# Side-chain replacements in a minibinder for a Magnetococcus ABC transporter related protein

The target, an ABC transporter related protein from Magnetococcus or one domain of it: MNHTQTLEIDPQAGLSLSGFILPDGHALALRLAPGTCCAIMGPSGSGKSLLLRAICDLDPHTAQVQWQGAWQQQTPAPQWRSRVAYLPAESAWWHDRVGEHFTDSDAAIPLLQALHLEPACLSWSMHRTSSGERQRMAIARLLARQPQLLLLDEPTANLDATRTQLVEQLFNRYRTHHQTTLLWITHDLAQAKRVATQIIELTPGHGFREVQP

The starting minibinder, 92 residues long: MRAEEIVRELKAEELREKYGFSDRQIRALAEIAAREEDGEPLGEDVIEYASLRAGIQAKVIYKIYKKLEEEDPALANAFLYNLIRKGREALR

Folding the sequences together gives this model.
Amino acid sequence: MNHTQTLEIDPQAGLSLSGFILPDGHALALRLAPGTCCAIMGPSGSGKSLLLRAICDLDPHTAQVQWQGAWQQQTPAPQWRSRVAYLPAESAWWHDRVGEHFTDSDAAIPLLQALHLEPACLSWSMHRTSSGERQRMAIARLLARQPQLLLLDEPTANLDATRTQLVEQLFNRYRTHHQTTLLWITHDLAQAKRVATQIIELTPGHGFREVQP
Amino acid sequence: MRAEEIVRELKAEELREKYGFSDRQIRALAEIAAREEDGEPLGEDVIEYASLRAGIQAKVIYKIYKKLEEEDPALANAFLYNLIRKGREALR
Repeated sequence: MNHTQTLEIDPQAGLSLSGFILPDGHALALRLAPGTCCAIMGPSGSGKSLLLRAICDLDPHTAQVQWQGAWQQQTPAPQWRSRVAYLPAESAWWHDRVGEHFTDSDAAIPLLQALHLEPACLSWSMHRTSSGERQRMAIARLLARQPQLLLLDEPTANLDATRTQLVEQLFNRYRTHHQTTLLWITHDLAQAKRVATQIIELTPGHGFREVQP
Repeated sequence: MRAEEIVRELKAEELREKYGFSDRQIRALAEIAAREEDGEPLGEDVIEYASLRAGIQAKVIYKIYKKLEEEDPALANAFLYNLIRKGREALR
């Protein structure tokens, strides 16, 4: 295994994935141009979260994953994590105060404000936070790390319509201004059509298919 | 101190007995450790990744790390070093 190879980044290349084995045994291939968003839909158990976990190098897998010309298998894990960020369905909090989970508070403040959270929330105890606040804080934490590829597991599922709109707008602005690429798991077809230019549907027993937005 | 010897002799059994971790969870932590860069301090971002990979609450992982760091910084580093730096043959 060639662990010392330095990989050149090609900003015009996006995500290329092949050979990911879905739970039903079918292989999935996906190409995503930089700066675009692909929505992923399908029933529970169809492999949506397993796909995201493979792309962020969390689980062992046999897929070939490339981001901007760099192969996942040839990229040290900390470097891969700095480029490819994963928002799981439920985010983790291990400190007593909100702000302790943010590496760069200055980068976080405008993101929190865009999500209608006062910067003072960084001083809050985690005990006073609601699930909707924690979700928006998790999104701000994610974006404050300036990732290039975002893997979003139902990022608005526990938010009301107003907060959902704020999150969709923030991700859209981030994507367009930074040429960020998004994979967005959602059960809401209307949302998929609002946020994505490509929709992939996973159908157990039948693999995957691309659906027109 | 020989960090790998301490971790090998104490951590898998301690994780199993004191915290109830399964062999699968211990192996998952060791696999993450094997993929981290050698010689660098661990960032707290690895706490969330380890939690997601192993199915162990992030607070539990953090508490174990902080307890070991307070009692024996060399042992705390060895704990995370072996959980993060290498896949562990001892976990089989």

The site combines exposed nonpolar side chains with charged ones. One target loop presents Ala92, Trp94 and His95, and another Leu58, Asp59 and Pro60. Pro76, Pro78, Tyr86 and Pro88 add nonpolar surface, while Arg53, Arg81, Arg141 and Arg145 project from the target's helices. The binder meets this site with helix 3, the loop before it and helix 4.

All structures are computed, and each change in binding is a prediction model's judgment of the interface, with nothing measured. Each step makes replacements in the incumbent, the best binder so far.

## Step 1: Ile58 and Leu59

Helix 4 takes isoleucine in place of Ala58 and leucine in place of Lys59. Both original residues rest against the target's Trp94.

The pair is expected to hurt binding badly. The variant cannot be placed reliably on the target, so its contacts are unknown. A branched isoleucine may crowd the indole ring where a methyl group fits, though the loss of lysine could also matter.

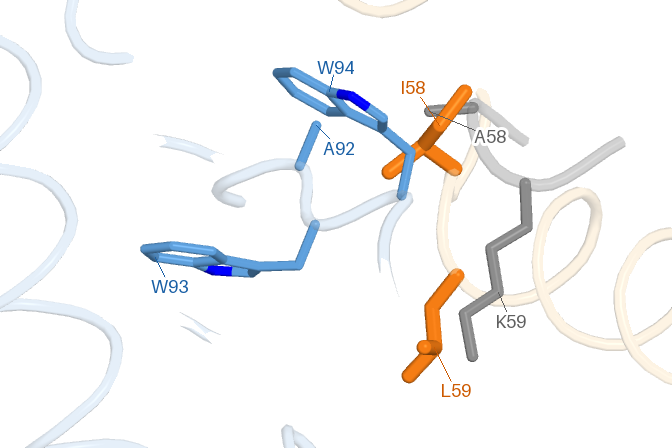
Ile58 and Leu59 near target Ala92, Trp93 and Trp94, with old side chains in gray, new ones in orange and target residues in blue. In every panel, a dashed line is a polar contact in that particular model; the text counts only contacts that most of the models share.

## Step 2: Asp37 and Ser48

The binder receives aspartate in place of Glu37, which touches the target's Pro76, and serine in place of Glu48. Glu48 lies against target Ala92 and Trp94, hydrogen-bonds to the Ala92 backbone and forms a salt bridge with target Arg141.

A large loss of binding is predicted, and no dependable complex emerges. Serine is the likelier cause, being uncharged and probably too short to span glutamate's partners.

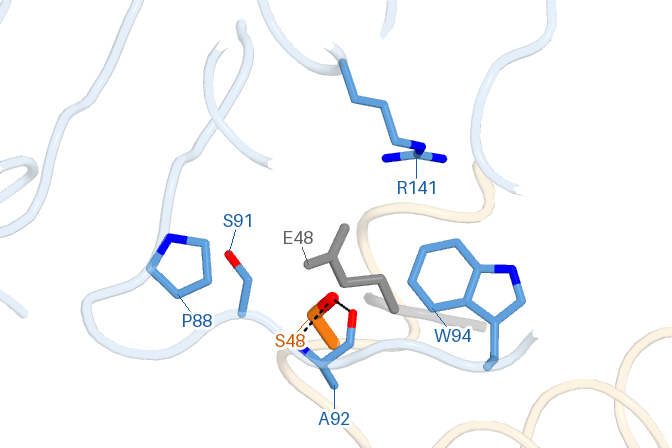
Serine in place of Glu48, with target Pro88, Ser91, Ala92, Trp94 and Arg141.

## Step 3: Ile35 and Val58

This step puts isoleucine in place of Arg35, a loop residue paired with the target's Asp57, and valine in place of Ala58, beside target Trp94.

These replacements are expected to hurt severely, leaving the binder's position uncertain. Isoleucine cannot keep the salt bridge, and valine may be too wide for the space by the ring. Either could be responsible.

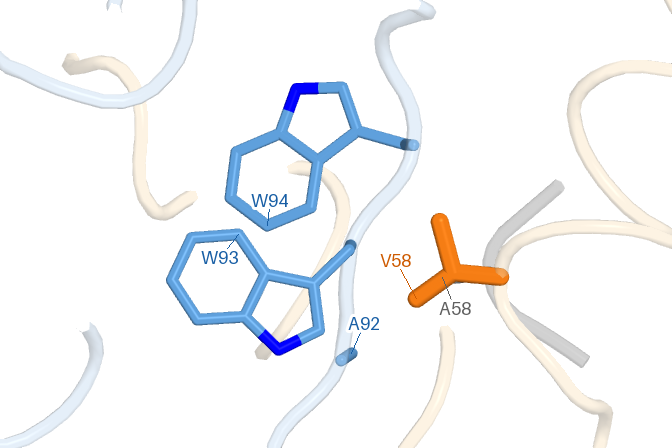
Valine in place of Ala58, with target Ala92, Trp93 and Trp94.

## Step 4: Trp48 and Ile58

Here tryptophan stands in place of Glu48 and isoleucine in place of Ala58. Both old side chains touch the target's Trp94, and the glutamate also bonds to target Ala92 and Arg141.

Predicted binding falls far below the incumbent's, with no trustworthy arrangement to inspect. Added bulk around the target's tryptophan, together with the lost charge pair, is a plausible cause.

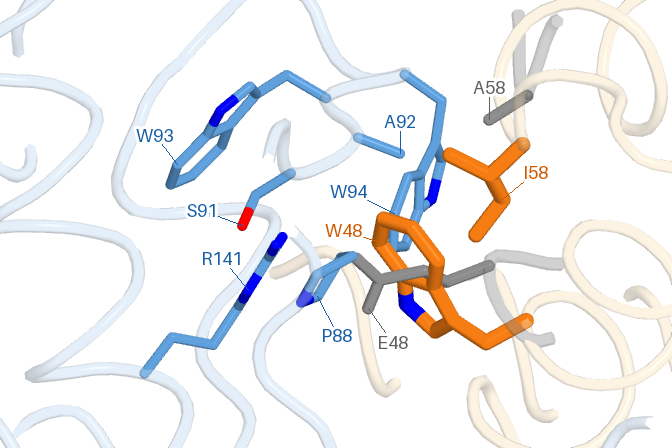
Trp48 and Ile58 laid onto the incumbent's pose, with target Pro88, Ser91, Ala92, Trp93, Trp94 and Arg141.

## Step 5: Ala47 and Arg59

The variant has alanine in place of Ile47 and arginine in place of Lys59. The old residues meet the target's Trp94 from helices 3 and 4 respectively.

The change is expected to hurt greatly, and the docking is unresolved. Trimming isoleucine probably removes nonpolar cover from the ring, while arginine's broad tip may fit less well than lysine's.

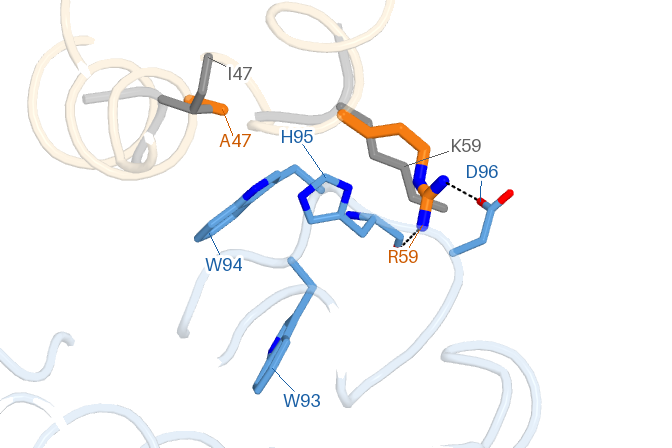
Arg59 and Ala47, with target Trp93, Trp94, His95 and Asp96.

## Step 6: Pro58 and Glu60

Helix 4 gets proline in place of Ala58, next to target Trp94, and glutamate in place of Val60, which has no consistent contact with the target.

Modelled binding suffers heavily, and the variant finds no convincing seat. Proline lacks a backbone amide hydrogen and may distort the helix, while a charge at position 60 could disturb the binder's own packing.

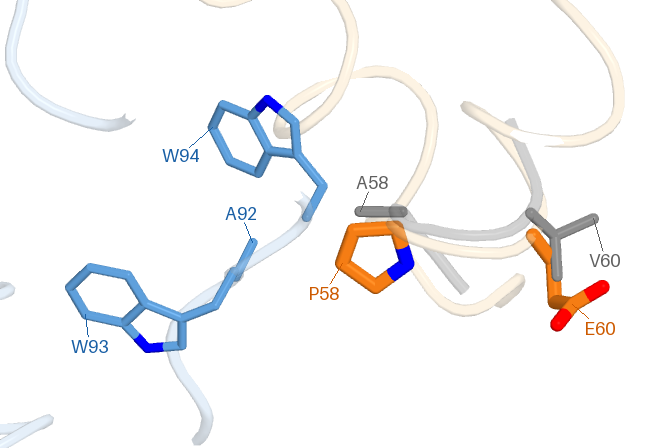
Pro58 and Glu60, with target Ala92, Trp93 and Trp94.

## Step 7: Tyr31 and Phe35

Two aromatics enter: tyrosine in place of Glu31, which grazes target Pro60 from helix 2, and phenylalanine in place of Arg35, the partner of target Asp57.

This is expected to hurt, so the starting design remains the incumbent. The binder shifts, with Tyr31 making no lasting contact and Phe35 only brushing target Arg81. Binder Glu48 loses its hydrogen bond to target Ala92, and binder Arg53 no longer lies against target Leu58 and Pro60. The rings seem to gain too little to repay those losses.

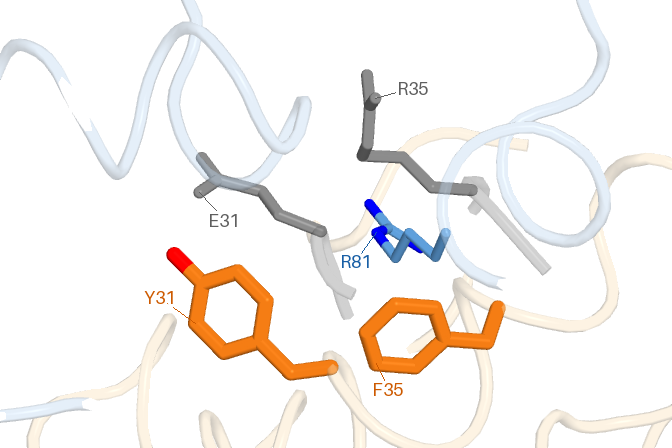
Phe35 and Tyr31 with target Arg81, the old binder laid onto the new pose.

## Step 8: Lys36 and Ile52

The binder takes lysine in place of Glu36, which pairs with target Arg81, and isoleucine in place of Leu52. That leucine sits against the target's Leu58, Tyr86 and Pro88, and its backbone hydrogen-bonds to target Arg53.

Together they are expected to help, and both pass into a new incumbent. In a shifted pose, Ile52 touches target Leu58 and Pro88, while Lys36 just reaches target Arg81. Binder Arg35 gains hydrogen bonds with the target's Leu58 backbone and Arg81. Binder Glu44 settles against target Trp94 but loses its hydrogen bond to His95 next door. Since a salt bridge is given up, the benefit may come from the overall reseating, which cannot be assigned to either replacement alone.

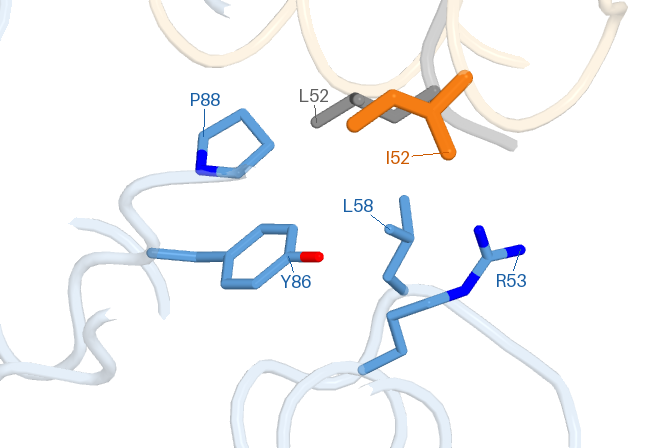
Isoleucine in place of Leu52, with target Arg53, Leu58, Tyr86 and Pro88.

## Step 9: Phe11, Glu45, Thr46 and Phe62

This step puts phenylalanine in place of Lys11, glutamate in place of Asp45, threonine in place of Val46 and phenylalanine in place of Tyr62. Lys11, in helix 1, has no regular target partner. Asp45 forms salt bridges with target Arg81 and Arg145, Val46 touches that same Arg81, and Tyr62 lies against target Trp94 and His95.

The set is expected to help, and all four are carried forward. The binder moves again. Phe62 keeps the tyrosine's contacts, suggesting that the hydroxyl is dispensable. Glu45 only skims target Trp94 and Arg145, and neither Phe11 nor Thr46 holds a contact.

Elsewhere, binder Glu40 and Leu42 now meet target Pro76 and Pro78 respectively, and binder Glu44 hydrogen-bonds to target Trp94. These gains may outweigh the loss of binder Arg35's recent hydrogen bonds and of binder Glu37's contact with target Pro78.

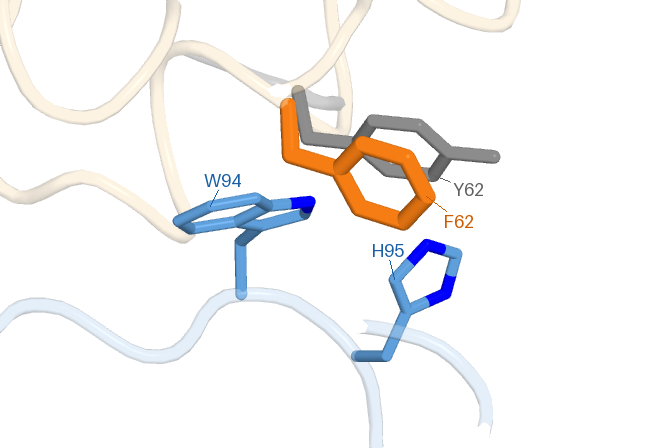
Phenylalanine in place of Tyr62, with target Trp94 and His95.

## Step 10: Tyr45 and Val62

The variant carries tyrosine in place of Glu45, which lightly touches target Trp94 and Arg145, and valine in place of Phe62, which covers target Trp94 and His95.

It is expected to hurt a great deal. Tyr45 leans on target Arg145 and binder Arg53 gains target Pro60, but Val62 reaches only target Trp94. Binder Glu44 loses its hydrogen bond to that tryptophan and its packing against target His95, and binder Glu40 leaves target Pro76. Removing the ring at 62 plausibly loosens this edge of the interface, although tyrosine may share the blame.

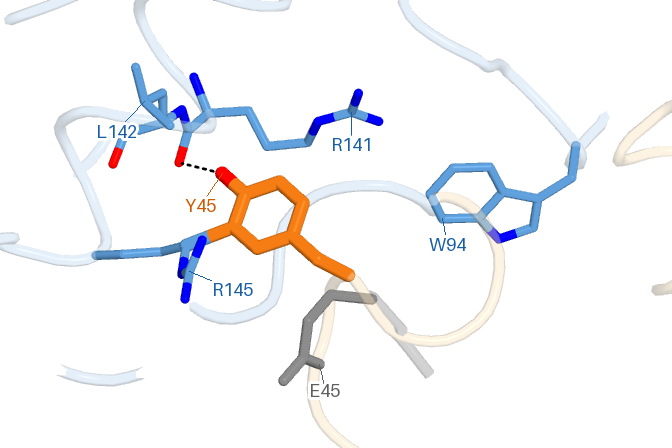
Tyrosine in place of Glu45, with target Trp94, Arg141, Leu142 and Arg145.

## Step 11: Thr58 and Arg59

Helix 4 receives threonine in place of Ala58 and arginine in place of Lys59, both positions that contact the target's Trp94.

The prediction is for much weaker binding, without a settled placement. Threonine branches as valine does and may crowd the ring. Arg59 also appears in step 5, however, so it remains a suspect.

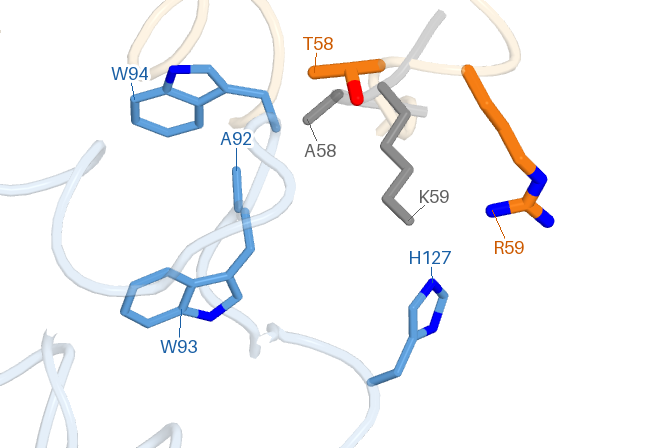
Thr58 and Arg59, with target Ala92, Trp93, Trp94 and His127.

## Step 12: Asp44, Gln48, Trp53 and Met88

The binder has aspartate in place of Glu44, glutamine in place of Glu48, tryptophan in place of Arg53 and methionine in place of Arg88. Glu44 hydrogen-bonds to target Trp94 and His95, and Glu48 links the target's Ala92 backbone and Arg141. Binder Arg53 bonds to the target's Leu58 backbone and pairs with its Asp59, while Arg88 makes no stable contact.

This combination is expected to hurt sharply, and no reliable binding mode is found. The likely reason is that helix 3 loses charge pairs and hydrogen-bonding reach at once.

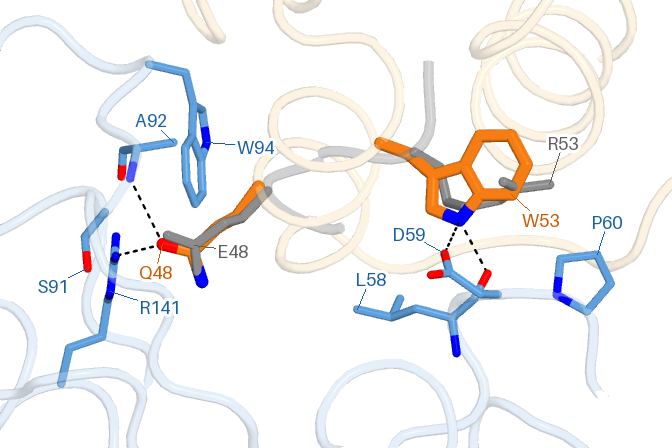
Gln48 and Trp53, with target Leu58, Asp59, Pro60, Ser91, Ala92, Trp94 and Arg141.

## Step 13: Asn44 and Gly58

This step tries asparagine in place of Glu44, the partner of target Trp94 and His95, and glycine in place of Ala58, which touches the same tryptophan.

Computed binding drops steeply, and the contacts cannot be read with confidence. Asparagine may fall short of glutamate's partners. Glycine removes a methyl contact and tends to loosen helices, so position 58 may tolerate shrinking no better than growth.

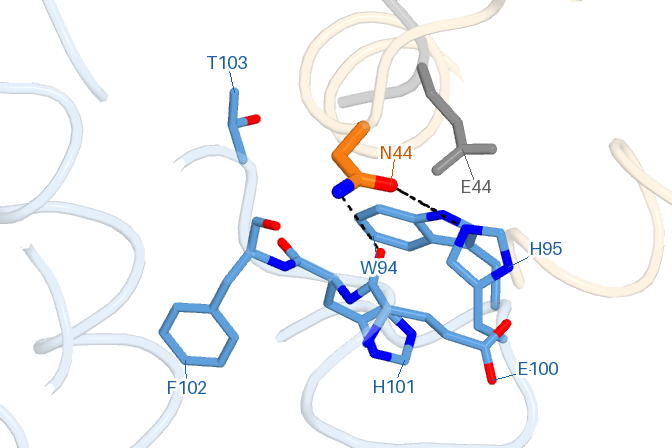
Asparagine in place of Glu44, with target Trp94, His95, Glu100, His101, Phe102 and Thr103.

## Step 14: Met40, Phe42, Tyr44 and Ser62

The replacements are methionine in place of Glu40, phenylalanine in place of Leu42, tyrosine in place of Glu44 and serine in place of Phe62. Glu40 rests on target Pro76 and Pro78, and Leu42 on the latter. Glu44 and Phe62 both engage target Trp94 and His95.

They are expected to hurt substantially. Met40 has no persistent contact, and Phe42 merely grazes target Pro78 and Gln79. Tyr44 lies against target Ser82 and Arg145, with a main-chain hydrogen bond to target Pro78. Ser62 retains only target Trp94, while binder Arg53 gains target Pro60. The weakened hold on the target's Trp94 and His95 probably outweighs the new contacts.

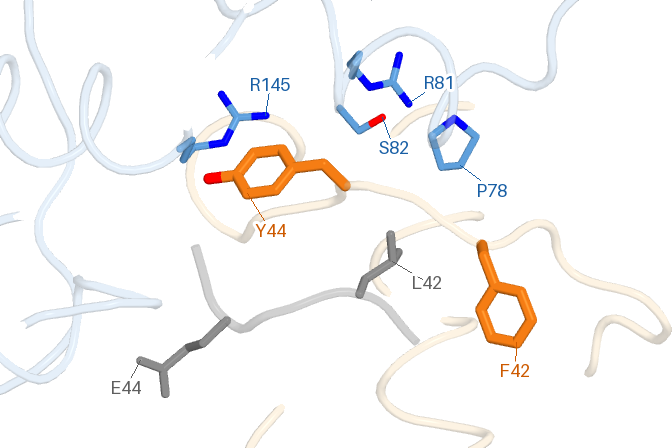
Tyr44 and Phe42 with target Pro78, Arg81, Ser82 and Arg145, the old binder laid onto the new pose.

## Step 15: Glu36 and Leu40

The binder's loop takes glutamate in place of Lys36, which by now has no regular target contact, and leucine in place of Glu40, which lies on target Pro76 and Pro78.

The pair is expected to help, and both are kept. The restored Glu36 holds no contact, while Leu40 touches both prolines. The partners are thus unchanged, but leucine plausibly suits nonpolar rings better than a carboxylate does. A longer-range charge effect from Glu36 cannot be excluded.

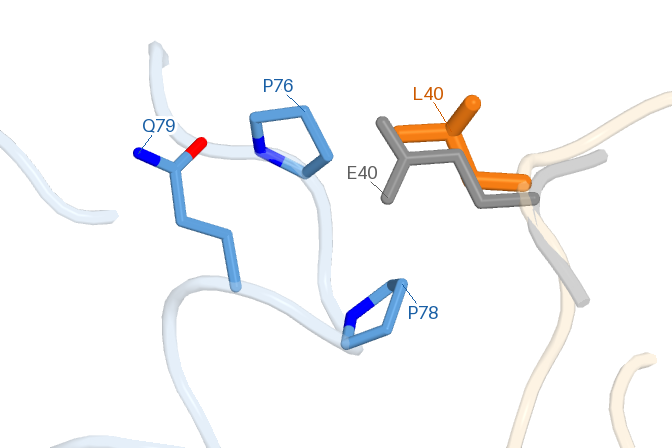
Leucine in place of Glu40, with target Pro76, Pro78 and Gln79.

## The final design

The best design overall comes from step 15: MRAEEIVRELFAEELREKYGFSDRQIRALAEIAAREEDGLPLGEETIEYASIRAGIQAKVIFKIYKKLEEEDPALANAFLYNLIRKGREALR

It differs from the start by Phe11, Leu40, Glu45, Thr46, Ile52 and Phe62. Its interface is confidently modelled, and its predicted binding is far better than the starting design's.

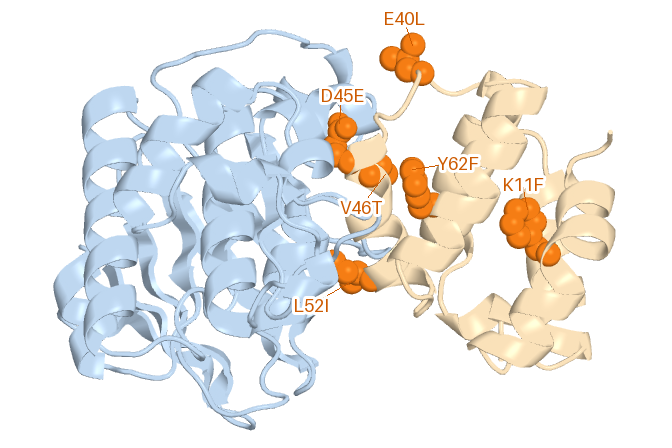
The final complex, with the target in pale blue, the binder in pale orange and side chains that differ from the start as orange spheres.

## What this target wants from a binder

The predictions favor a close fit around the target's Trp94 and His95. On the binder, that means glutamate at 44 for hydrogen bonds, isoleucine at 47 for nonpolar cover, a small alanine at 58 and an aromatic ring at 62.

They also favor keeping helix 3's charge pairs: Glu48 with target Arg141 and Arg53 with target Asp59, each reinforced by a hydrogen bond to the target's backbone. Nonpolar or aromatic side chains suit much of the rest. Binder Leu40 and Leu42 cover the target's Pro76 and Pro78 patch, and binder Ile52 meets target Tyr86 and Pro88. Binder Tyr49 and Ile84, never varied, both touch target Leu58, and the tyrosine also hydrogen-bonds to the target's Tyr86 backbone.

The predictions disfavor replacing the binder's Ala58, Lys59, Glu44 or Glu48, shrinking its residues 47 or 62, and putting a hydrophobic residue at 35. Every step combines replacements, so these preferences are inferred from groups, and they are best supported where different side chains give the same result, as at 44, 48 and 58.